A tyrosine on a loop, beside a largely nonpolar stretch of strands, marked the site on this target, a bacterial dimethylsulfonioproprionate lyase family protein.

Target sequence: MKKDIKYSVEVKDGYAFKGVGGLVIRTIHPEVNGSDQLGMGVVYMYPGEELPPHSHFNEEAYFILSGEGYMTVDDEEIELKKNLSVYMPAESVHYTKNTGNEPLIFICALSPAPIAK

The starting design was an 80-residue minibinder: QPPSAEDEMTETLRIMIEALIRAAQKEEEEEEDDEEAAAGGSDPESRKELFEYAIDFIKAMIRNGNPHARELLKMVKQLQ

This is the structural model for those sequences.
Amino acid sequence: MKKDIKYSVEVKDGYAFKGVGGLVIRTIHPEVNGSDQLGMGVVYMYPGEELPPHSHFNEEAYFILSGEGYMTVDDEEIELKKNLSVYMPAESVHYTKNTGNEPLIFICALSPAPIAK
Amino acid sequence: QPPSAEDEMTETLRIMIEALIRAAQKEEEEEEDDEEAAAGGSDPESRKELFEYAIDFIKAMIRNGNPHARELLKMVKQLQ
């Protein structure tokens, strides 16, 4: 018995949708590439845009590809810059803002993969 | 050492805008063969929401003097 899984997905072939803040392009997800538990995508936020405080049971990580920003994860204040990784434990409250004048662009990864919405 | 960050950012933004354009145009072609394109299918309201967000994105870039904002505006205007 064979199952088709896409082992690589280019961003242009990902699933694009508007998030609560930012534009999200999913590349690794059960409904996109056939992953099991892992979700991953790229997020673009315009200057001044905010992701309001929220929490999930999923643990989450960001990796900053470009731009400048600011985050809080519970009580921690974090300045975002290129090549920074950020970890958000399960049920942590996190907030993100693009504080620069260029797009803030980052990889987001979640486990388990987010529900398709 | 990776290529310049400006080159990567420009290509990433272009890919983002092209994804929005494809989503806005997909309705005519997607109804013929849904099973092959199921991951990318969207309804007209989702498409309008993405298009409006793209406009807001471009406006923010123009207000901040981003050097790529005019090119992005041209791409979106071709949809209108």
């Amino acid at each position: 018995m064979k199952k088709d899984i896409k082992y690589s997905v280019e961003v242009k072939d990902g699933y694009a949708f508007k998030g609560v803040g930012g534009l999200v392009i999913r590349t690794i997800h059960p409904e996109v590439n056939g992953s099991d538990q892992l979700g991953m995508g790229v997020v673009y936020m315009y200057p001044g845009e905010e992701l309001p405080p929220h929490s999930h049971f999923n643990e989450e990580a960001y990796f900053i590809l470009s731009g400048e920003g600011y985050m809080t994860v519970d009580d921690e204040e974090i300045e975002l810059k290129k090549n920074l990784s950020v970890y958000m434990p399960a049920e942590s409250v996190h907030y993100t803002k693009n504080t620069g004048n260029e797009p803030l662009i980052f990889i987001c990864a979640l486990s388990p993969a987010p529900i398709a919405k | 050492q990776p290529p310049s960050a400006e080159d990567e950012m420009t290509e990433t933004l272009r890919i983002m805008i092209e994804a929005l354009i494809r989503a806005a145009q997909k309705e005519e072609e997607e109804e013929e063969d849904d099973e092959e394109a199921a991951a990318g299918g969207s309804d007209p309201e989702s498409r309008k929401e993405l298009f409006e967000y793209a406009i807001d994105f471009i406006k923010a870039m123009i207000r901040n003097g981003n050097p790529h904002a005019r090119e992005l505006l041209k791409m979106v205007k071709q949809l209108q």

All structures were modeled, and every binding outcome was predicted from them rather than measured.

The binder's second helix placed Y53, F57 and A60 against that tyrosine, target Y46, while its first helix lay across target V11, L23, Y44, P103 and I105. Each candidate carried substitutions in the binder and was compared with the reference, the best design up to that point.

## Candidate 1

The substitutions were A to T at position 60, M to E at 61 and P to A at 67. A60 had touched target Y46 and M61 target P103, while P67, in a loop, had no lasting partner. The set was predicted to be tolerated without improvement, so the reference stayed. The binder shifted: E61 hydrogen-bonded to Y46, but contacts with target V11 and Y44 were lost, perhaps canceling the gain.

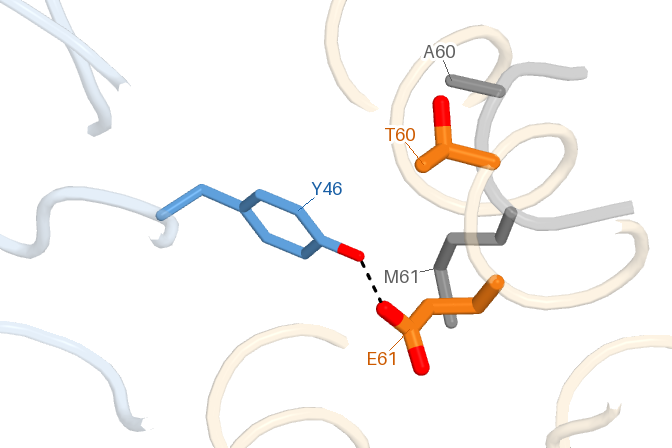
M to E at 61 and A to T at 60 near target Y46, with the old binder overlaid on the new pose, old side chains gray, new ones orange and target residues blue. Throughout, dashed lines are the polar contacts of just the one model drawn; only those that persist from model to model count as bonds in the text.

## Candidate 2

M to T at position 16 accompanied E to S at 49. M16 had rested on target L23 and Y44, and binder E49 on target K18. Computed binding went down, and the binder could not be placed reliably. Short, polar threonine may have failed to cover the surface that methionine reached.

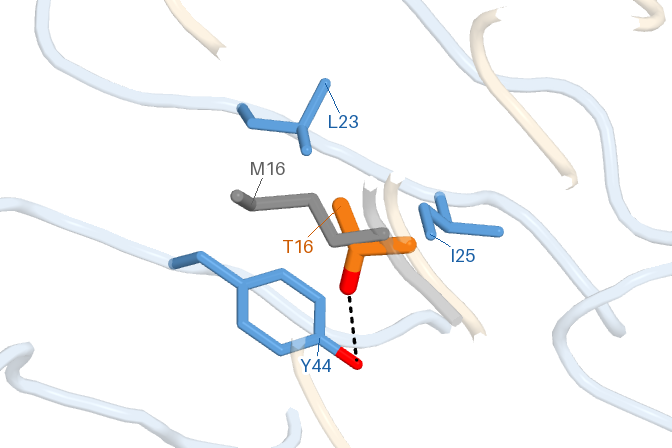
M to T at 16, with target L23, I25 and Y44.

## Candidate 3

Next came M to F at position 16, over target L23 and Y44, and Y to K at 53. Y53 had nestled among target K18, G22, L23 and Y46 and hydrogen-bonded to target E49. The pair was inferior by the score. No dependable complex emerged, plausibly because lysine could not reproduce the ring's broad packing.

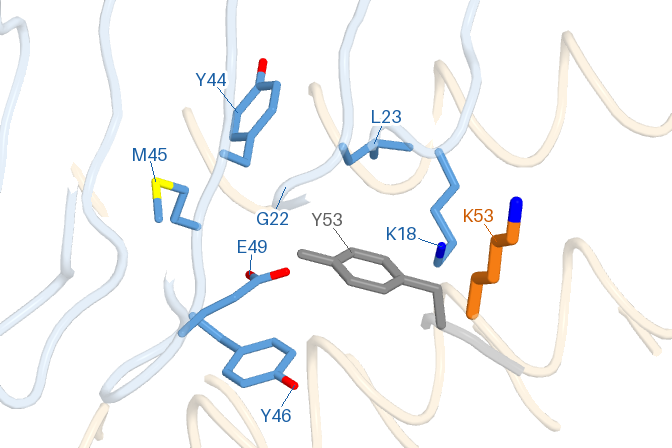
Y to K at 53, overlaid on the reference pose near target K18, L23, Y46 and E49.

## Candidate 4

E to Y at position 49 and F to W at 57 enlarged two side chains. The glutamate had touched target K18, and F57 had covered target Y44, M45, Y46 and P103. This was computed to be unfavorable. The binding mode was uncertain, but tryptophan may have been too large for that space.

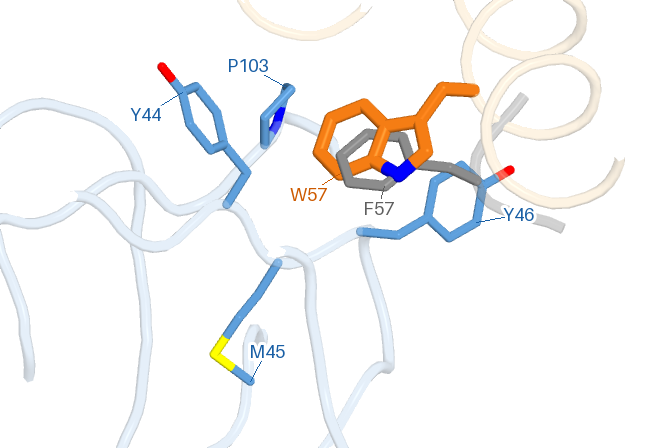
F to W at 57 among target Y44, M45, Y46 and P103.

## Candidate 5

L to P at position 50 replaced a contact with target F17 and K18, and Y to H at 53 changed the ring beside target G22. The pair was expected to hurt, and modeling found no convincing arrangement. Proline lacks the backbone hydrogen that helices use for bonding, so it probably disturbed the second helix.

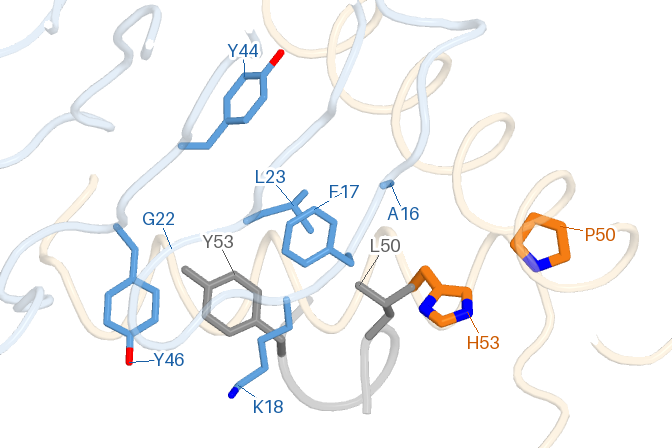
Y to H at 53 and L to P at 50, overlaid on the reference pose near target F17, K18, L23 and Y46.

## Candidate 6

This candidate combined L to V at position 20, D to E at 56 and N to R at 64. L20 had met target L23, D56 had grazed target Y46, and N64 had touched target P47 and N101. Computed binding went up, making it the reference.

R64 kept the P47 contact and hydrogen-bonded to target N101 and the backbone of G100. E56 settled against Y46, whereas V20 only brushed L23. Elsewhere, binder R22 formed a salt bridge with target D13, and binder L50 traded target K18 for A16 and L23. The longer reach at 56 and 64 may have contributed, though neither was tested alone.

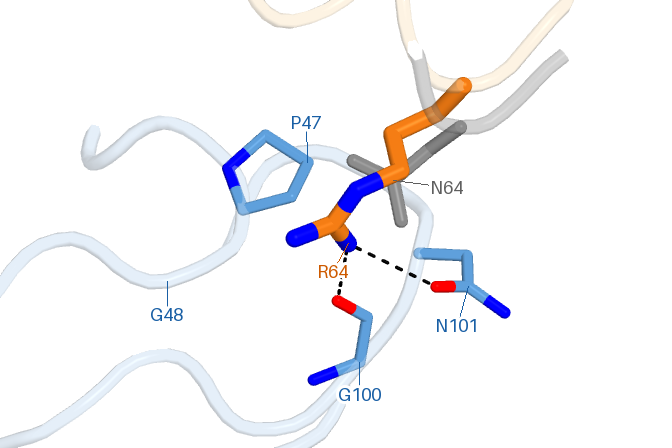
N to R at 64 beside target P47, G48, G100 and N101.

## Candidate 7

E to R at position 18 and A to R at 19 came with E to D at 49. The old residues had, respectively, grazed target K12, rested on I25 and touched K18. The set was predicted to be severely damaging. No reliable placement remained; arginine could have crowded I25 or been repelled by K12.

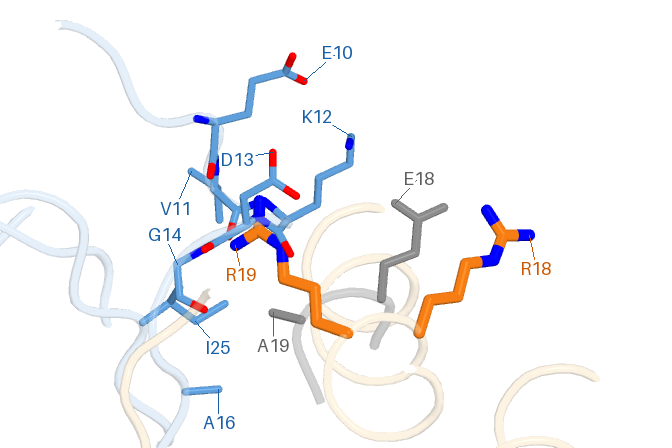
A to R at 19 and E to R at 18, overlaid on the reference pose near target K12, D13 and I25.

## Candidate 8

The substitutions were P to K at position 44, Y to G at 53 and M to D at 61. P44 had lacked a regular partner, Y53 had spanned target K18 to Y46, and M61 had skimmed target P103. The candidate was far inferior by the score, its position unresolved. Glycine removed the ring entirely and may also have loosened the helix.

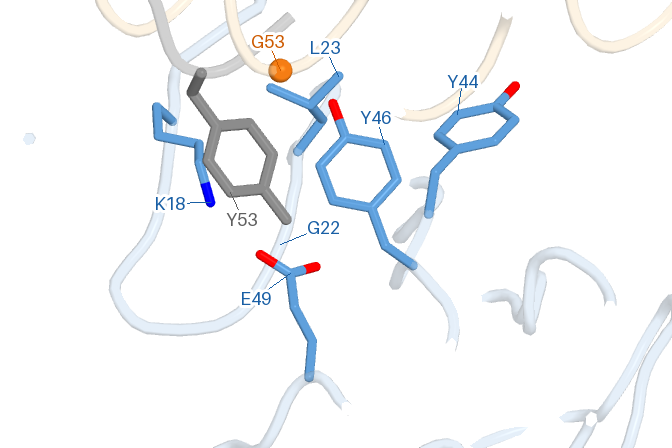
Y to G at 53 among target K18, G22, L23, Y46 and E49.

## Candidate 9

I to T at position 15 was paired with A to R at 60. I15 had lain against target V11 and K12, and A60 against target Y46. Predicted to be advantageous, the pair entered the reference.

Both new residues kept the same partners, and binder E18 closed in on K12. However, binder R22 and R64 lost hydrogen bonds to the target backbone, and binder E56 left Y46. These contacts did not readily explain the gain.

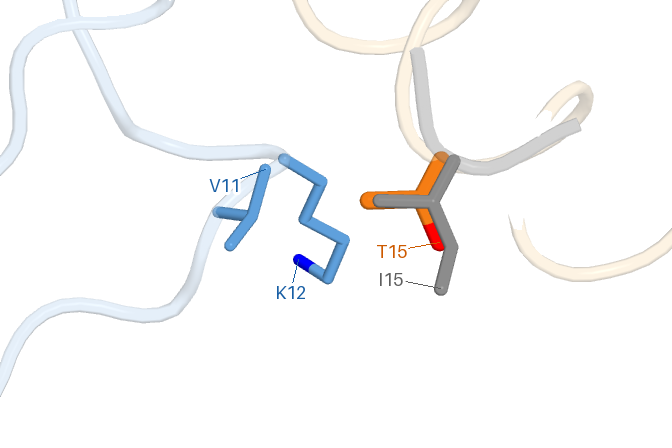
I to T at 15 beside target V11 and K12.

## Candidate 10

E to F at position 18, V to F at 20 and L to M at 50 were tried together. E18 had touched target K12, V20 had brushed target A16 and L23, and L50 had covered those two and target F17. Computed binding went down sharply. With no trustworthy complex, crowding by the new ring at 20 was only a possible cause.

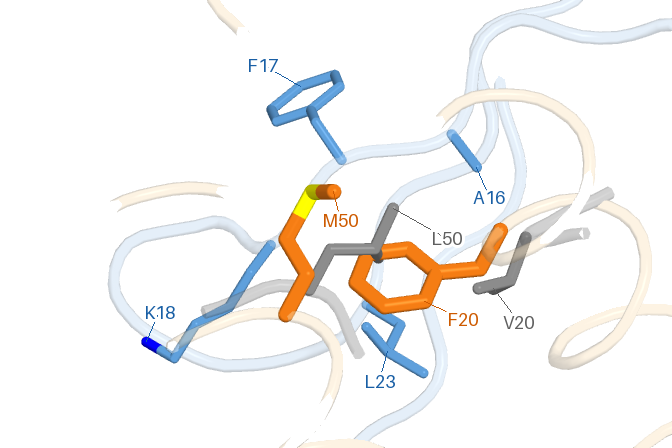
V to F at 20 and L to M at 50 near target A16, F17, K18 and L23.

## Candidate 11

G to K at position 40 joined Y to R at 53 and R to S at 60. Loop residue G40 had grazed target Y15, while Y53 and R60 had both met target Y46. The result was computed to be strongly unfavorable, with no settled orientation. Arginine, like lysine, may have been a poor replacement for a ring beside positively charged target K18.

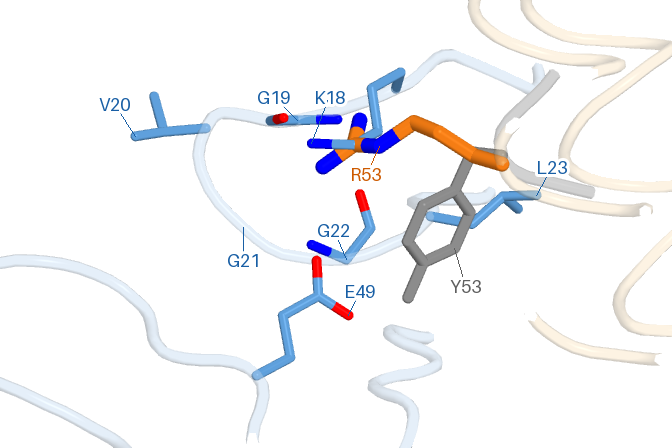
Y to R at 53, overlaid on the reference pose near target K18, G22, L23 and E49.

## Candidate 12

V to A at position 20 and G to A at 40 altered marginal contacts, while F to H at 57 altered the ring over target Y44 and P103. The combination was expected to hurt badly. Its placement was doubtful, but smaller, more polar histidine probably suited this nonpolar patch less well.

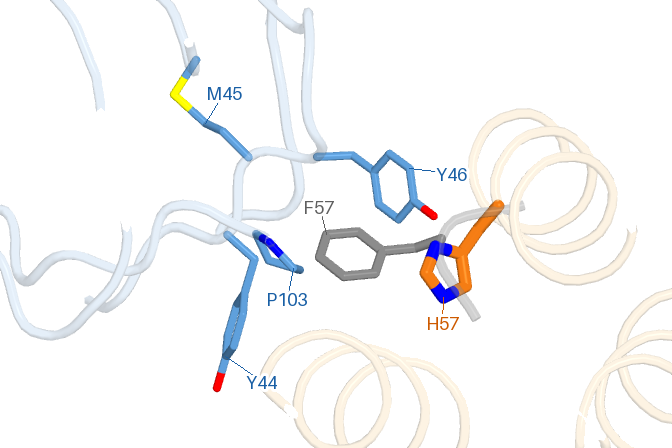
F to H at 57, with target Y44, M45, Y46 and P103.

## Candidate 13

S to E at position 46 changed a residue without a stable contact, and F to Y at 57 added a hydroxyl to the ring on target Y44, M45, Y46 and P103. Computed binding went far down, leaving no credible complex. Burying a hydroxyl without a hydrogen-bond partner is costly, which made position 57 the likelier cause.

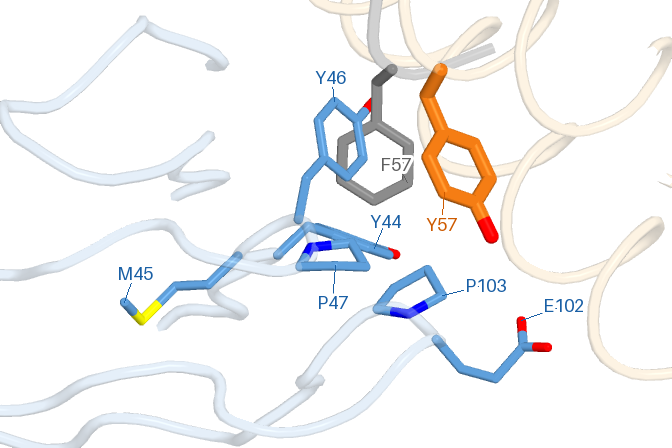
F to Y at 57 near target Y44, M45, Y46, P47 and P103.

## Candidate 14

Here R to K at position 22 and G to K at 40 accompanied Y to F at 53. R22 had paired with target D13, G40 had skimmed target Y15, and Y53 had hydrogen-bonded to target E49. The set was predicted to be highly damaging, and its geometry was unclear. Phenylalanine could not make that hydrogen bond, although either lysine might also have interfered.

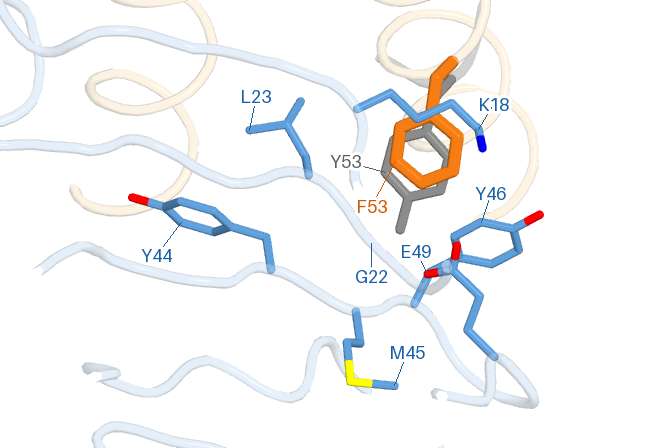
Y to F at 53 beside target K18, L23, Y46 and E49.

## Candidate 15

The substitutions were E to Q at position 18, A to T at 23 and S to E at 46. E18 had rested on target K12, A23 had scarcely reached target A16, and S46 had no consistent partner. Far superior by the score, this candidate became the reference.

T23 hydrogen-bonded to the backbone of target G14 and A16 and leaned on target Y15. E46 formed a salt bridge with target K117, and Q18 stayed on K12. Binder E27 also gained a hydrogen bond to Y15, and binder V20 closed against target L23. The new polar links plausibly secured both helices. E46 had also appeared in candidate 13, which strengthened the case against tyrosine at 57.

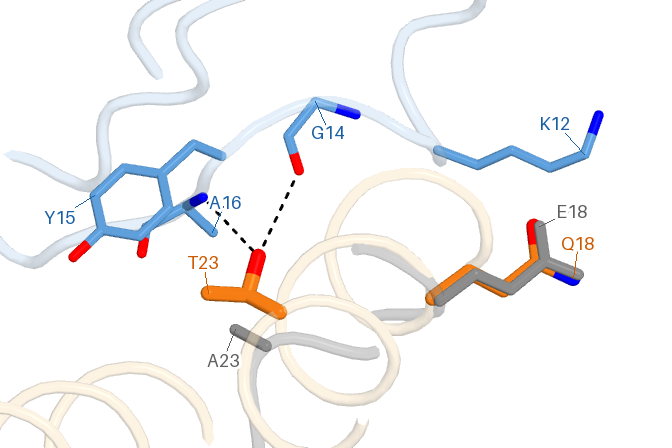
A to T at 23 and E to Q at 18, with target K12, G14, Y15 and A16.

## Candidate 16

M to K at position 9 came with Q to I at 18 and L to I at 50. M9 had covered target P103 and I105, Q18 target K12, and L50 target A16, F17 and L23. The set was computed to be very unfavorable.

K9 formed a salt bridge with target E102, I18 kept K12, and I50 exchanged A16 for target K18. The new charge pair may not have repaid the loss of methionine's nonpolar packing, and isoleucine tends to suit helices less well than leucine.

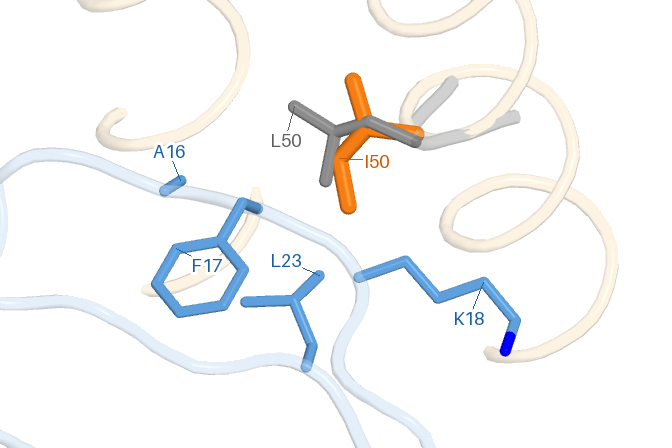
L to I at 50 against target A16, F17, K18 and L23.

## Candidate 17

M to L at position 16, L to E at 50 and Y to F at 53 all replaced residues touching target L23. Computed binding went down steeply, and no firm placement was found. Likely liabilities were a charge on a nonpolar surface and, again, the missing tyrosine hydroxyl.

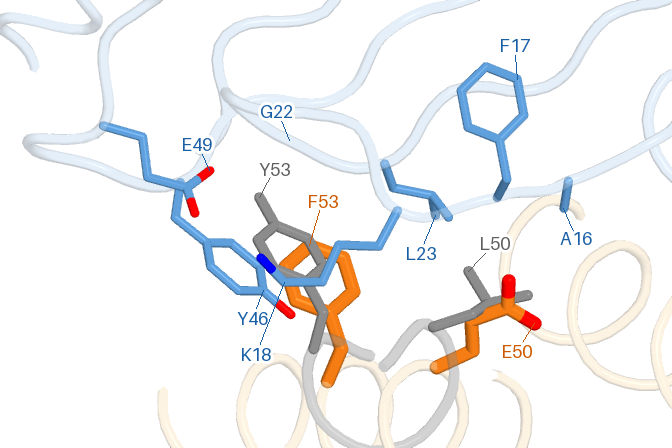
Y to F at 53 and L to E at 50 near target F17, L23, Y46 and E49.

## Candidate 18

This candidate carried T to Q at position 15, A to W at 19 and E to W at 46. T15 had touched target V11 and K12, A19 target K12 and I25, and E46 target K117. It was far inferior by the score. The complex was uncertain, but tryptophan could not preserve the salt bridge at 46 and probably lacked room at 19.

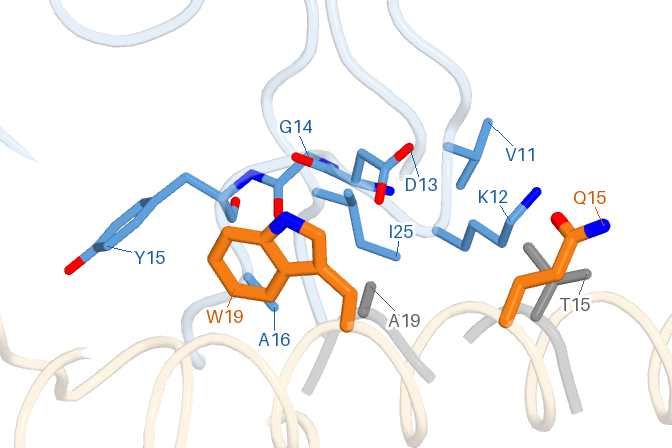
A to W at 19 and T to Q at 15, overlaid on the reference pose near target V11, K12 and I25.

## Candidate 19

M to W at position 16 joined T to M at 23 and L to E at 50. M16 and L50 had shared target L23, and T23 had bonded to the target backbone. The changes were expected to hurt greatly, and the binder's location was unresolved. Added bulk, a lost hydroxyl and a buried charge could each have contributed.

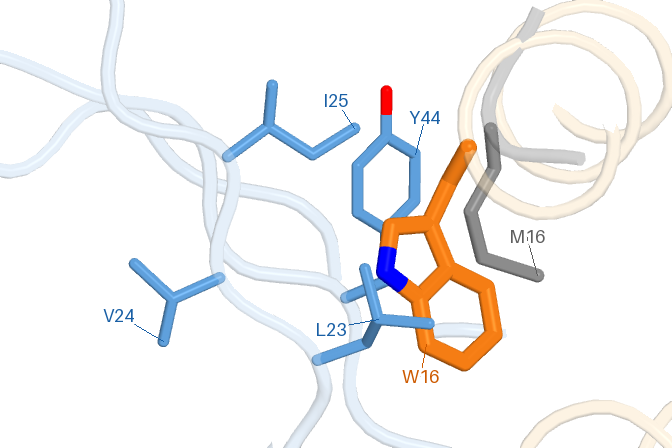
M to W at 16, overlaid on the reference pose near target L23, V24, I25 and Y44.

## What the predictions favored

Candidate 15 was the best design, far superior to the start by the score, and it retained the substitutions of candidates 6 and 9.

Final sequence: QPPSAEDEMTETLRTMIQAVIRTAQKEEEEEEDDEEAAAGGSDPEERKELFEYAIEFIKRMIRRGNPHARELLKMVKQLQ

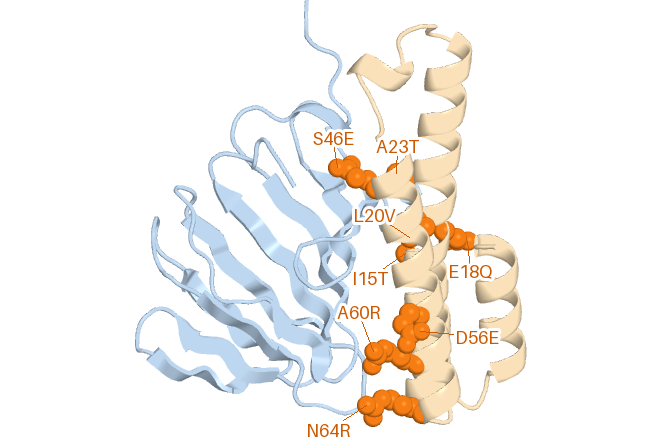
The final complex, with the target pale blue, the binder pale orange and side chains that differ from the start as orange spheres.

The predictions favored an aromatic center on the binder: tyrosine at 53, bonding to target E49, and phenylalanine at 57, covering target Y44 to Y46 and P103. Around it, they favored nonpolar binder M9, M16 and L50, with a small alanine at 19. Every candidate that altered one of these was computed to be unfavorable, although substitutions always came in groups, so individual roles remained inferences.

Predicted gains came with mostly polar substitutions at the rim. The favored design offered threonine at 23 to the backbone of target G14 and A16, glutamate at 46 to target K117, and arginines at 60 and 64 to target Y46 and N101, while binder R22 paired with target D13. The predictions argued against bulk at 19, charge on the nonpolar patches, proline or glycine within the second helix, and even the addition or removal of a hydroxyl on the binder's two central rings.